The target, a CENP-V/GFA domain-containing protein from Dothideomycetidae: MSEEKQEIKGGCHCGKIKYTFRIPVPSAGKGQLTATRCNCTFCTKFSTTNLMLPDPDKADFTLLTESTAPRSSLGNYQPRVKSLSRFFCQDCGAHVWMEGYFEHEGMKFDVFAVNLASVDQPQDGIDLKDVKIKYFGELEAKGKGMETRDEPWEHGLL

The starting design, a 66-residue helical minibinder: GKIEKFLQYMIYYKMNFGEITFEDFKEIFEEFFGDDADEEEIYKYYKYFTPLLRDIMKDLFKVLAN

Folding the sequences together gives this model.
């Protein structure tokens, strides 16, 4: 496991939302950062590629613009459950991150993922072209478990 | 606790890398719980956690996919 993390900056297009997060740095001989994209209608229509944070504790994510654009003022789309928020900028439309939780047999698990497309470019330490994309086939899975692969599923984005 | 943090990390790992090999599981397990258990003990945990994680991931995808 990488013991070193790097700070990465992101935000919406118009600058109203700015954030940072920390994520393990790929080391020599280790794998690249991985993000996931699924073929469900949300991910295709919202243009979302999820870079999941390994520790969803708020110490690894900071909303820099909290004082001028707190979470409560952001666009928040919750199509399935109220426990999961998908934040977007109401001025420019950019989807920036999602956060919340789900439950399994009484255990609560945190979910926190930035939209890879909202990561600032250029910046040192990350080039979006080098992020590996794993493709989840939601339509094919139909509740039967995870099916991920290294190429797009039908009806999904690239 | 440690177990909840371990499971939280294993969800992340499974999302990003898919199938978890015993070698990867052992490395992660030892980072969270130390080196006191031998491989036979860790393998018992690996066999226990594998189906548990599969079931946890099913519930995760119920809230993610739509």
């Amino acid at each position: 496991m990488s013991e070193e993390k790097q700070e990465i900056k992101g935000g919406c297009h118009c600058g109203k939302i700015k954030y940072t997060f920390r994520i393990p740095v790929p080391s020599a001989g280790k794998g690249q950062l991985t993000a996931t994209r699924c073929n469900c209608t949300f991910c295709t229509k919202f243009s979302t590629t999820n870079l999941m944070l390994p520790d969803p504790d708020k110490a690894d994510f900071t909303l820099l613009t909290e004082s001028t654009a707190p979470r409560s003022s952001l666009g928040n789309y919750q199509p399935r459950v109220k426990s999961l928020s998908r934040f977007f900028c109401q001025d420019c439309g950019a989807h920036v991150w999602m956060e919340g939780y789900f439950e399994h047999e009484g255990m609560k698990f945190d979910v926190f993922a930035v939209n890879l497309a909202s990561v600032d470019q250029p910046q040192d330490g990350i080039d979006l072209k080098d992020v590996k994309i794993k493709y989840f086939g939601e339509l094919e899975a139909k509740g039967k478990g995870m099916e991920t692969r290294d190429e797009p599923w039908e009806h999904g984005l690239l | 606790g440690k177990i909840e943090k371990f499971l939280q990390y294993m969800i992340y790992y499974k999302m990003n890398f898919g199938e978890i090999t015993f070698e990867d599981f052992k490395e992660i397990f030892e980072e969270f719980f130390g080196d006191d258990a031998d491989e036979e003990e860790i393998y018992k945990y690996y066999k226990y956690f594998t189906p548990l994680l599969r079931d946890i991931m099913k519930d995760l995808f119920k809230v993610l996919a739509n």

The site spanned strands and loops of the target. The binder's first helix lay against target residues Met52, Pro54, Pro56 and Phe109, and its third helix and tail ran past Phe102, Met98, Phe136, Arg86 and Arg80. All structures and binding effects here were computed, not measured. Each design was made from the incumbent, the best so far, and compared with it.

The first design put proline in place of Gln8 and valine in place of Ala65. Gln8 had touched target Pro56 and hydrogen-bonded to the Asp110 backbone, while Ala65 had rested on target Glu138. The prediction: binding deteriorated versus the incumbent. Val65 added contact with target Cys38 and Cys40, but Pro8 only grazed target Phe109. The lost bond and a proline within a helix were plausible causes, though neither swap was tested alone.

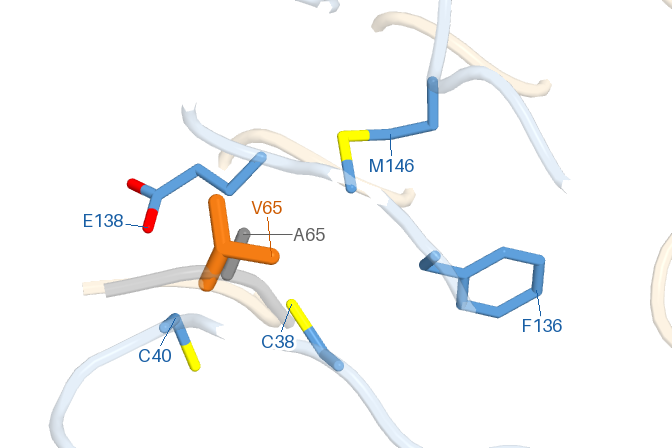
Valine (orange) in place of Ala65 (gray), with target residues including Cys38, Cys40 and Glu138 in blue. Throughout, dashed lines are the polar contacts of just the one model drawn; only those that persist from model to model count as bonds in the text.

Next came methionine in place of Phe17, which had brushed target Thr34, and aspartate in place of Asn66, which had hydrogen-bonded to target Thr41 and Arg80. Introduced into the incumbent, the pair produced no net change in predicted binding. Met17 made little contact. Asp66 still bonded to both partners but sat near the like charge of target Glu138, perhaps offsetting any benefit.

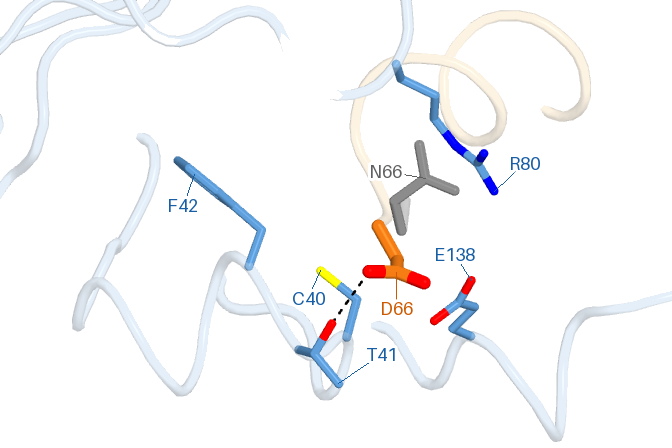
Aspartate in place of Asn66, with target Thr41, Arg80 and Glu138.

Leu64 of the binder's third helix lay against target Met98, its backbone bonded to Arg86. When asparagine was introduced in place of Leu64, what we saw was far looser predicted binding. Asn64 added a side-chain hydrogen bond to Arg86 but left Met98, suggesting that a polar bond could not replace nonpolar packing here.

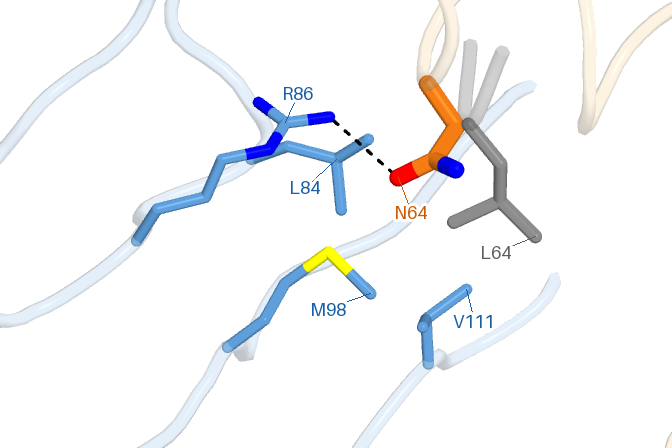
Asparagine in place of Leu64, with target Leu84, Arg86 and Met98.

One design combined arginine in place of Asp59 with tyrosine in place of Phe61. Asp59 had touched target Phe102 and hydrogen-bonded to His104; Phe61 had contacted target Phe136 and Met146. With both swaps made, binding was expected to be poorer. Arg59 traded the His104 bond for one to the target's Glu103 backbone, and Tyr61 traded Met146 for Thr148. Either change could have been costly.

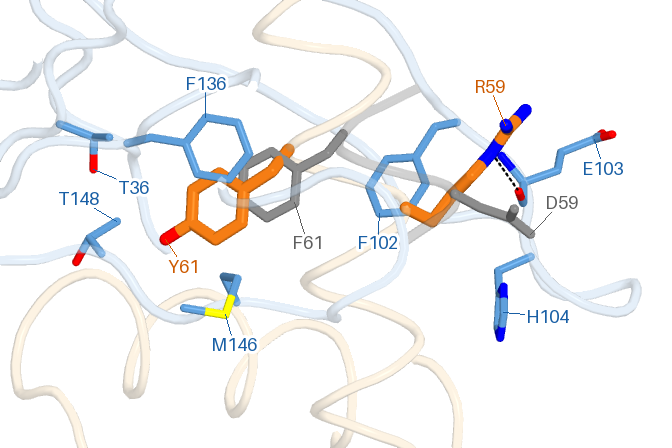
Arginine in place of Asp59 and tyrosine in place of Phe61, with target Phe102, His104 and Phe136.

Leucine then went in place of Val63, which had sat against target Val81 and Phe102. In this binder, the swap did not appreciably alter modelled binding. Leu63 kept Phe102 and met Leu84 instead of Val81, apparently exchanging one nonpolar contact for its equivalent.

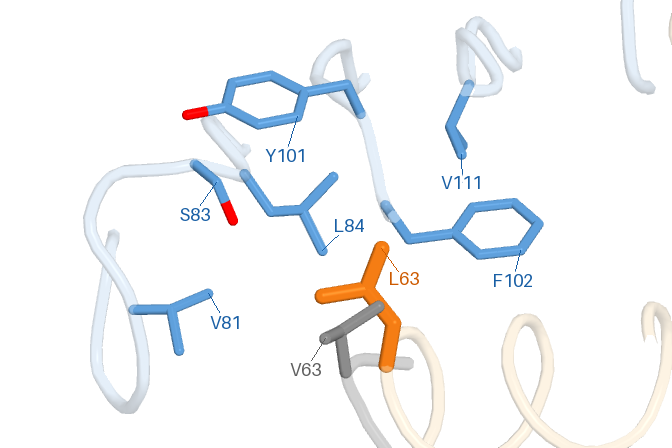
Leucine in place of Val63, with target Val81, Leu84 and Phe102.

In the first helix, asparagine was tried in place of Tyr12, whose ring had covered target Met52, Leu53 and Pro54. Binding-wise, the variant was predicted to be improved, and it became the incumbent. Asn12 retained Met52 and hydrogen-bonded to the Leu53 backbone. Nearby, binder Asn16 gained contact with target Pro54 and a backbone-to-backbone bond with Thr34. The smaller side chain may have let the helix settle closer.

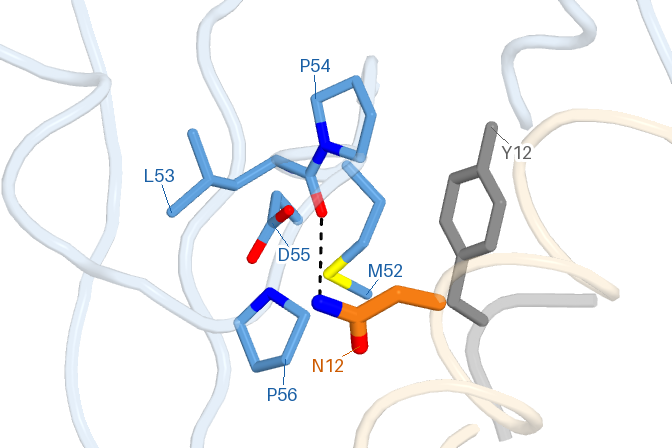
Asparagine in place of Tyr12, with target Met52, Leu53 and Pro54.

Tyrosine in place of Phe61 returned as a single swap, with Phe61 now touching target Thr36, Phe136 and Met146. The computed result: binding held steady versus the incumbent. Tyr61 lost Thr36 but kept the others, so either ring seemed adequate. This cast suspicion on Arg59 in the earlier pair, although the incumbent had since changed.

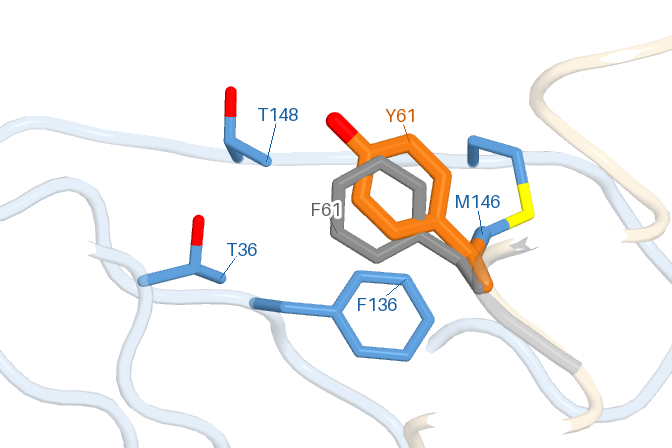
Tyrosine in place of Phe61, with target Thr36, Phe136 and Met146.

Another design had glutamine in place of Lys62, which had made no lasting contact with the target. Introduced into the incumbent, it produced neither gain nor loss in predicted binding. Gln62 only skimmed target Phe136, consistent with a side chain at the margin of the interface.

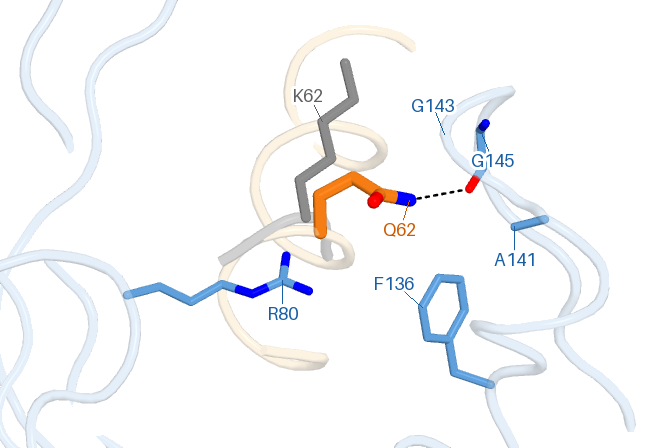
Glutamine in place of Lys62, with target Arg80 and Phe136.

Leucine in place of Met57 was paired with alanine in place of Leu64. Met57 had grazed target Met146, and Leu64 had leaned on target Met98. When we introduced both, the model showed looser binding. Leu57 met Met146 more fully, but Ala64 lost Met98, making only a backbone bond to target Arg86. That loss echoed Asn64 and was the likelier cause, though it was not isolated.

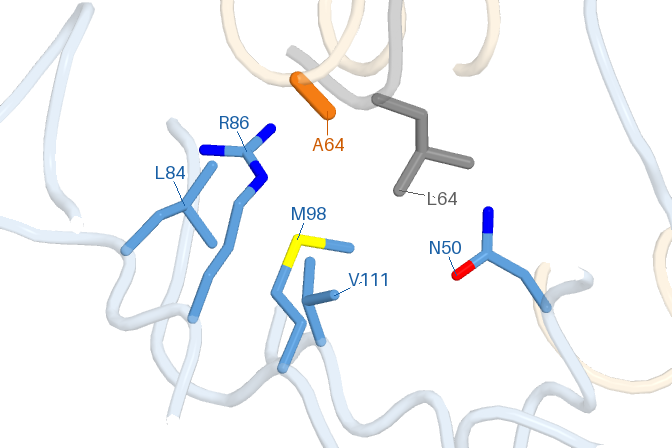
Alanine in place of Leu64, with target Leu84, Arg86 and Met98.

The following design carried tyrosine in place of Phe32, which had touched target Met1, and lysine in place of Leu60, which had bridged target Met52 and Phe102. With these swaps made, binding was predicted to be much poorer. Tyr32 had no stable contact, Lys60 kept only Phe102, and binder Asn12 also lost Met52. A charge among nonpolar side chains was probably costly, but Tyr32 may have contributed.

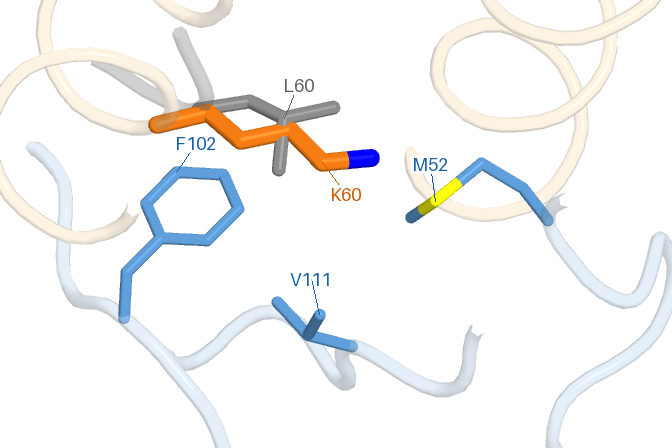
Lysine in place of Leu60, with target Met52, Phe102 and Val111.

Methionine was then put in place of Leu64, the neighbour of target Met98. In this binder, it left computed binding about the same. Met64 preserved that contact, reached target Asn50 and bonded to Arg86 through its backbone. A flexible nonpolar chain of similar size seemed to serve as well as leucine.

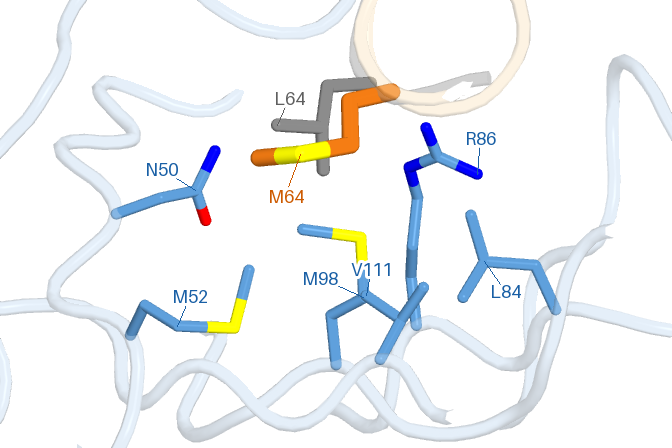
Methionine in place of Leu64, with target Asn50, Arg86 and Met98.

Leucine in place of Asn16 came together with methionine in place of Phe17. Asn16 had touched target Leu33 and Pro54 and hydrogen-bonded to Thr34 and the Met52 backbone; Phe17 had lain on target Lys30, Gln32 and Leu33. Binding-wise, this variant was modelled as improved, and both swaps entered the incumbent. Leu16 gave up some polar bonds but kept the backbone pairing with Thr34 and nestled among target Pro24, Leu33, Leu51 and Pro54. Met17 made only glancing contacts. Filling that nonpolar patch was the likely benefit, although Leu16 was never tested alone.

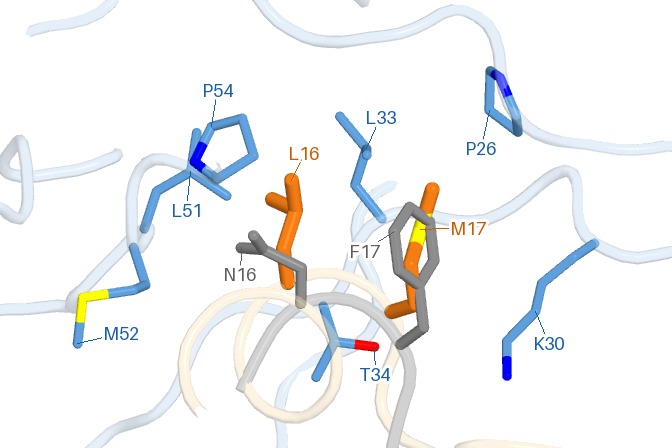
Leucine in place of Asn16 and methionine in place of Phe17, with target Leu33, Thr34, Leu51 and Pro54.

Tyrosine was next set in place of Leu64, which now touched target Met98 and Phe136 and bonded to Arg86 through its backbone. The prediction: binding fell below the incumbent's. Tyr64 kept Met98 and Arg86 and reached Thr36, Asn50 and Met52, but lost Phe136, while binder Met15 lost Thr36. The ring may have been too bulky, crowding out other contacts.

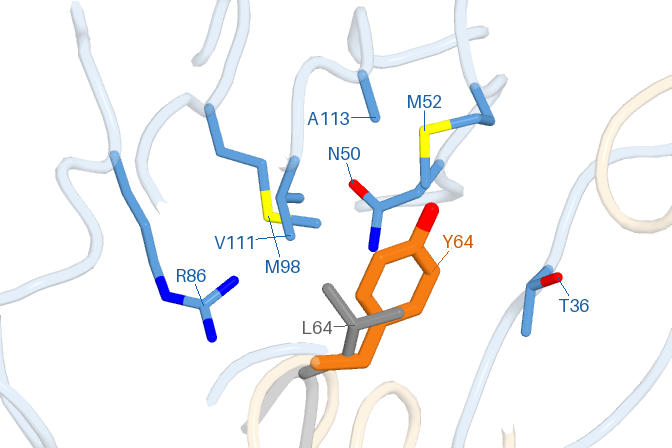
Tyrosine in place of Leu64, with target Thr36, Asn50, Met52 and Met98.

Aspartate went in place of Val63, then resting on target Leu84 and Phe102 with a backbone bond to Arg86. Introduced into the incumbent, it produced a loss in expected binding. Asp63 made only faint contacts, even with target Arg80 and Arg86. Since leucine had been tolerated, this spot appeared to need nonpolar packing more than an opposite charge.

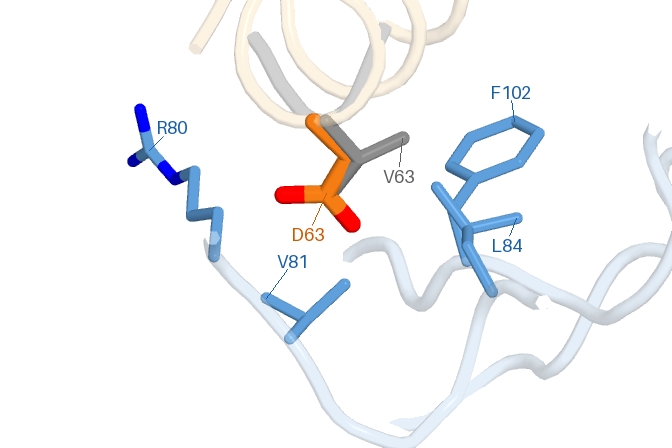
Aspartate in place of Val63, with target Arg80, Leu84 and Phe102.

A further design had arginine in place of Gln8 and lysine in place of Glu31. Gln8 had touched target Pro56 and Phe109 and bonded to the Asp110 backbone; Glu31 had sat near the like-charged target Glu3. When we introduced the pair, we saw much looser predicted binding. Arg8 formed salt bridges with target Asp57 and Asp110, and Lys31 with Glu3, so the new contacts did not explain the drop. As with Pro8, however, Pro56 and the backbone bond were lost, which may have mattered.

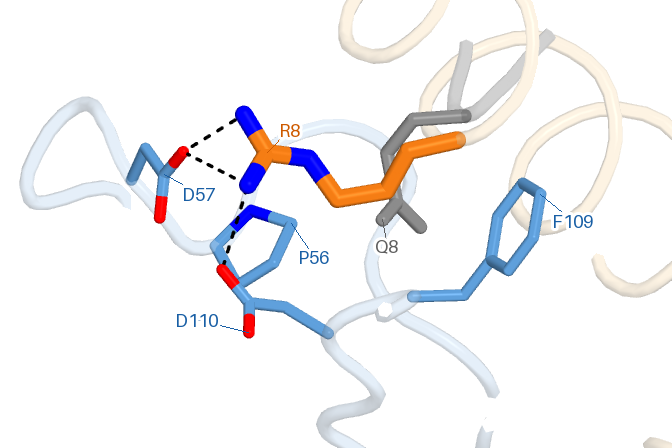
Arginine in place of Gln8, with target Pro56, Asp57 and Asp110.

Proline was tried in place of Glu19, a binder loop residue with no persistent target contact. With this swap made, binding was expected to be poorer. Pro19 made no contact either, but binder Met15 lost target Thr36 and Leu64 lost target Phe136. A stiffer loop might have shifted the helices, though the contacts left the cause unclear.

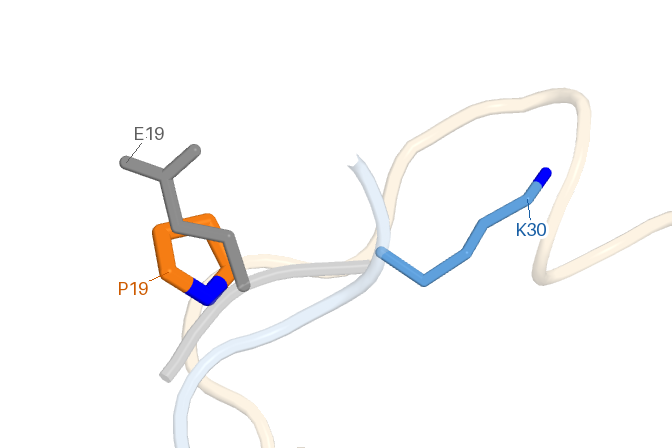
Proline in place of Glu19, with target Lys30.

Glutamine went in place of Asn66, which had touched target Phe42, Pro79 and Arg80, bonding to the last through its backbone. In this binder, the swap did not shift predicted binding. Gln66 kept those neighbours, added Arg86 and bonded to the Arg80 backbone. As with aspartate, the tail seemed tolerant of a polar replacement.

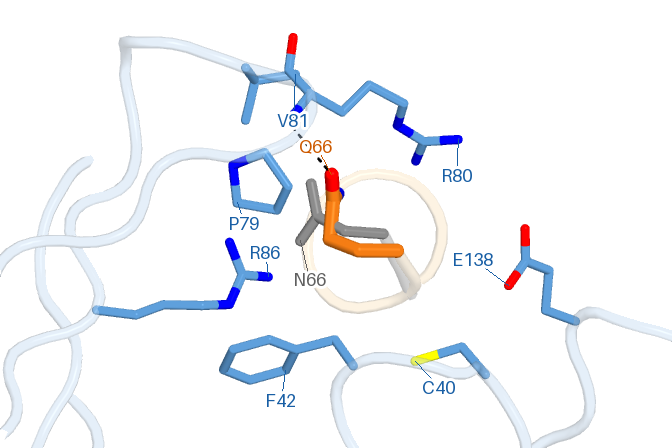
Glutamine in place of Asn66, with target Phe42, Pro79, Arg80 and Arg86.

The best design overall carried asparagine in place of Tyr12, leucine in place of Asn16 and methionine in place of Phe17. It was predicted to bind better than the start, with a confidently modelled interface.

Its sequence: GKIEKFLQYMINYKMLMGEITFEDFKEIFEEFFGDDADEEEIYKYYKYFTPLLRDIMKDLFKVLAN

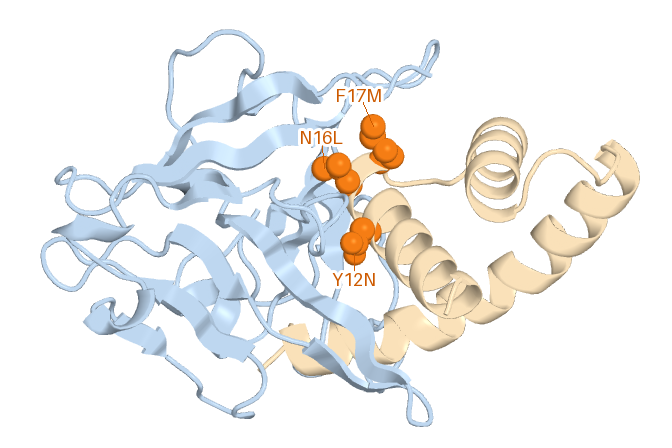
The whole final complex, with the target pale blue, the binder pale orange and the changed side chains as orange spheres.

For this target, the predictions favored nonpolar packing from two helices, supported by backbone hydrogen bonds. In the binder's first helix, that meant compact Asn12 beside target Met52 and Pro54, and probably Leu16 in the patch around target Leu33 and Leu51. Gln8 seemed worth keeping for its bond to the target's Asp110 backbone, though it was only changed in pairs. Binder Leu7, Ile11 and Ile56 covered target Phe109 but went untested.

In the third helix, the predictions favored leucine or methionine at 64 against target Met98, valine or leucine at 63 against Phe102, and either phenylalanine or tyrosine at 61 against Phe136. Paired swaps gave weaker support for keeping binder Leu60 between target Met52 and Phe102, and binder Asp59 beside target His104. Positions 62 and 66 accepted the polar replacements tried. The predictions disfavored asparagine, tyrosine and probably alanine at 64, a charge at 63 and probably 60, and proline at 19 and probably 8. Added salt bridges or more numerous contacts did not guarantee better predicted binding.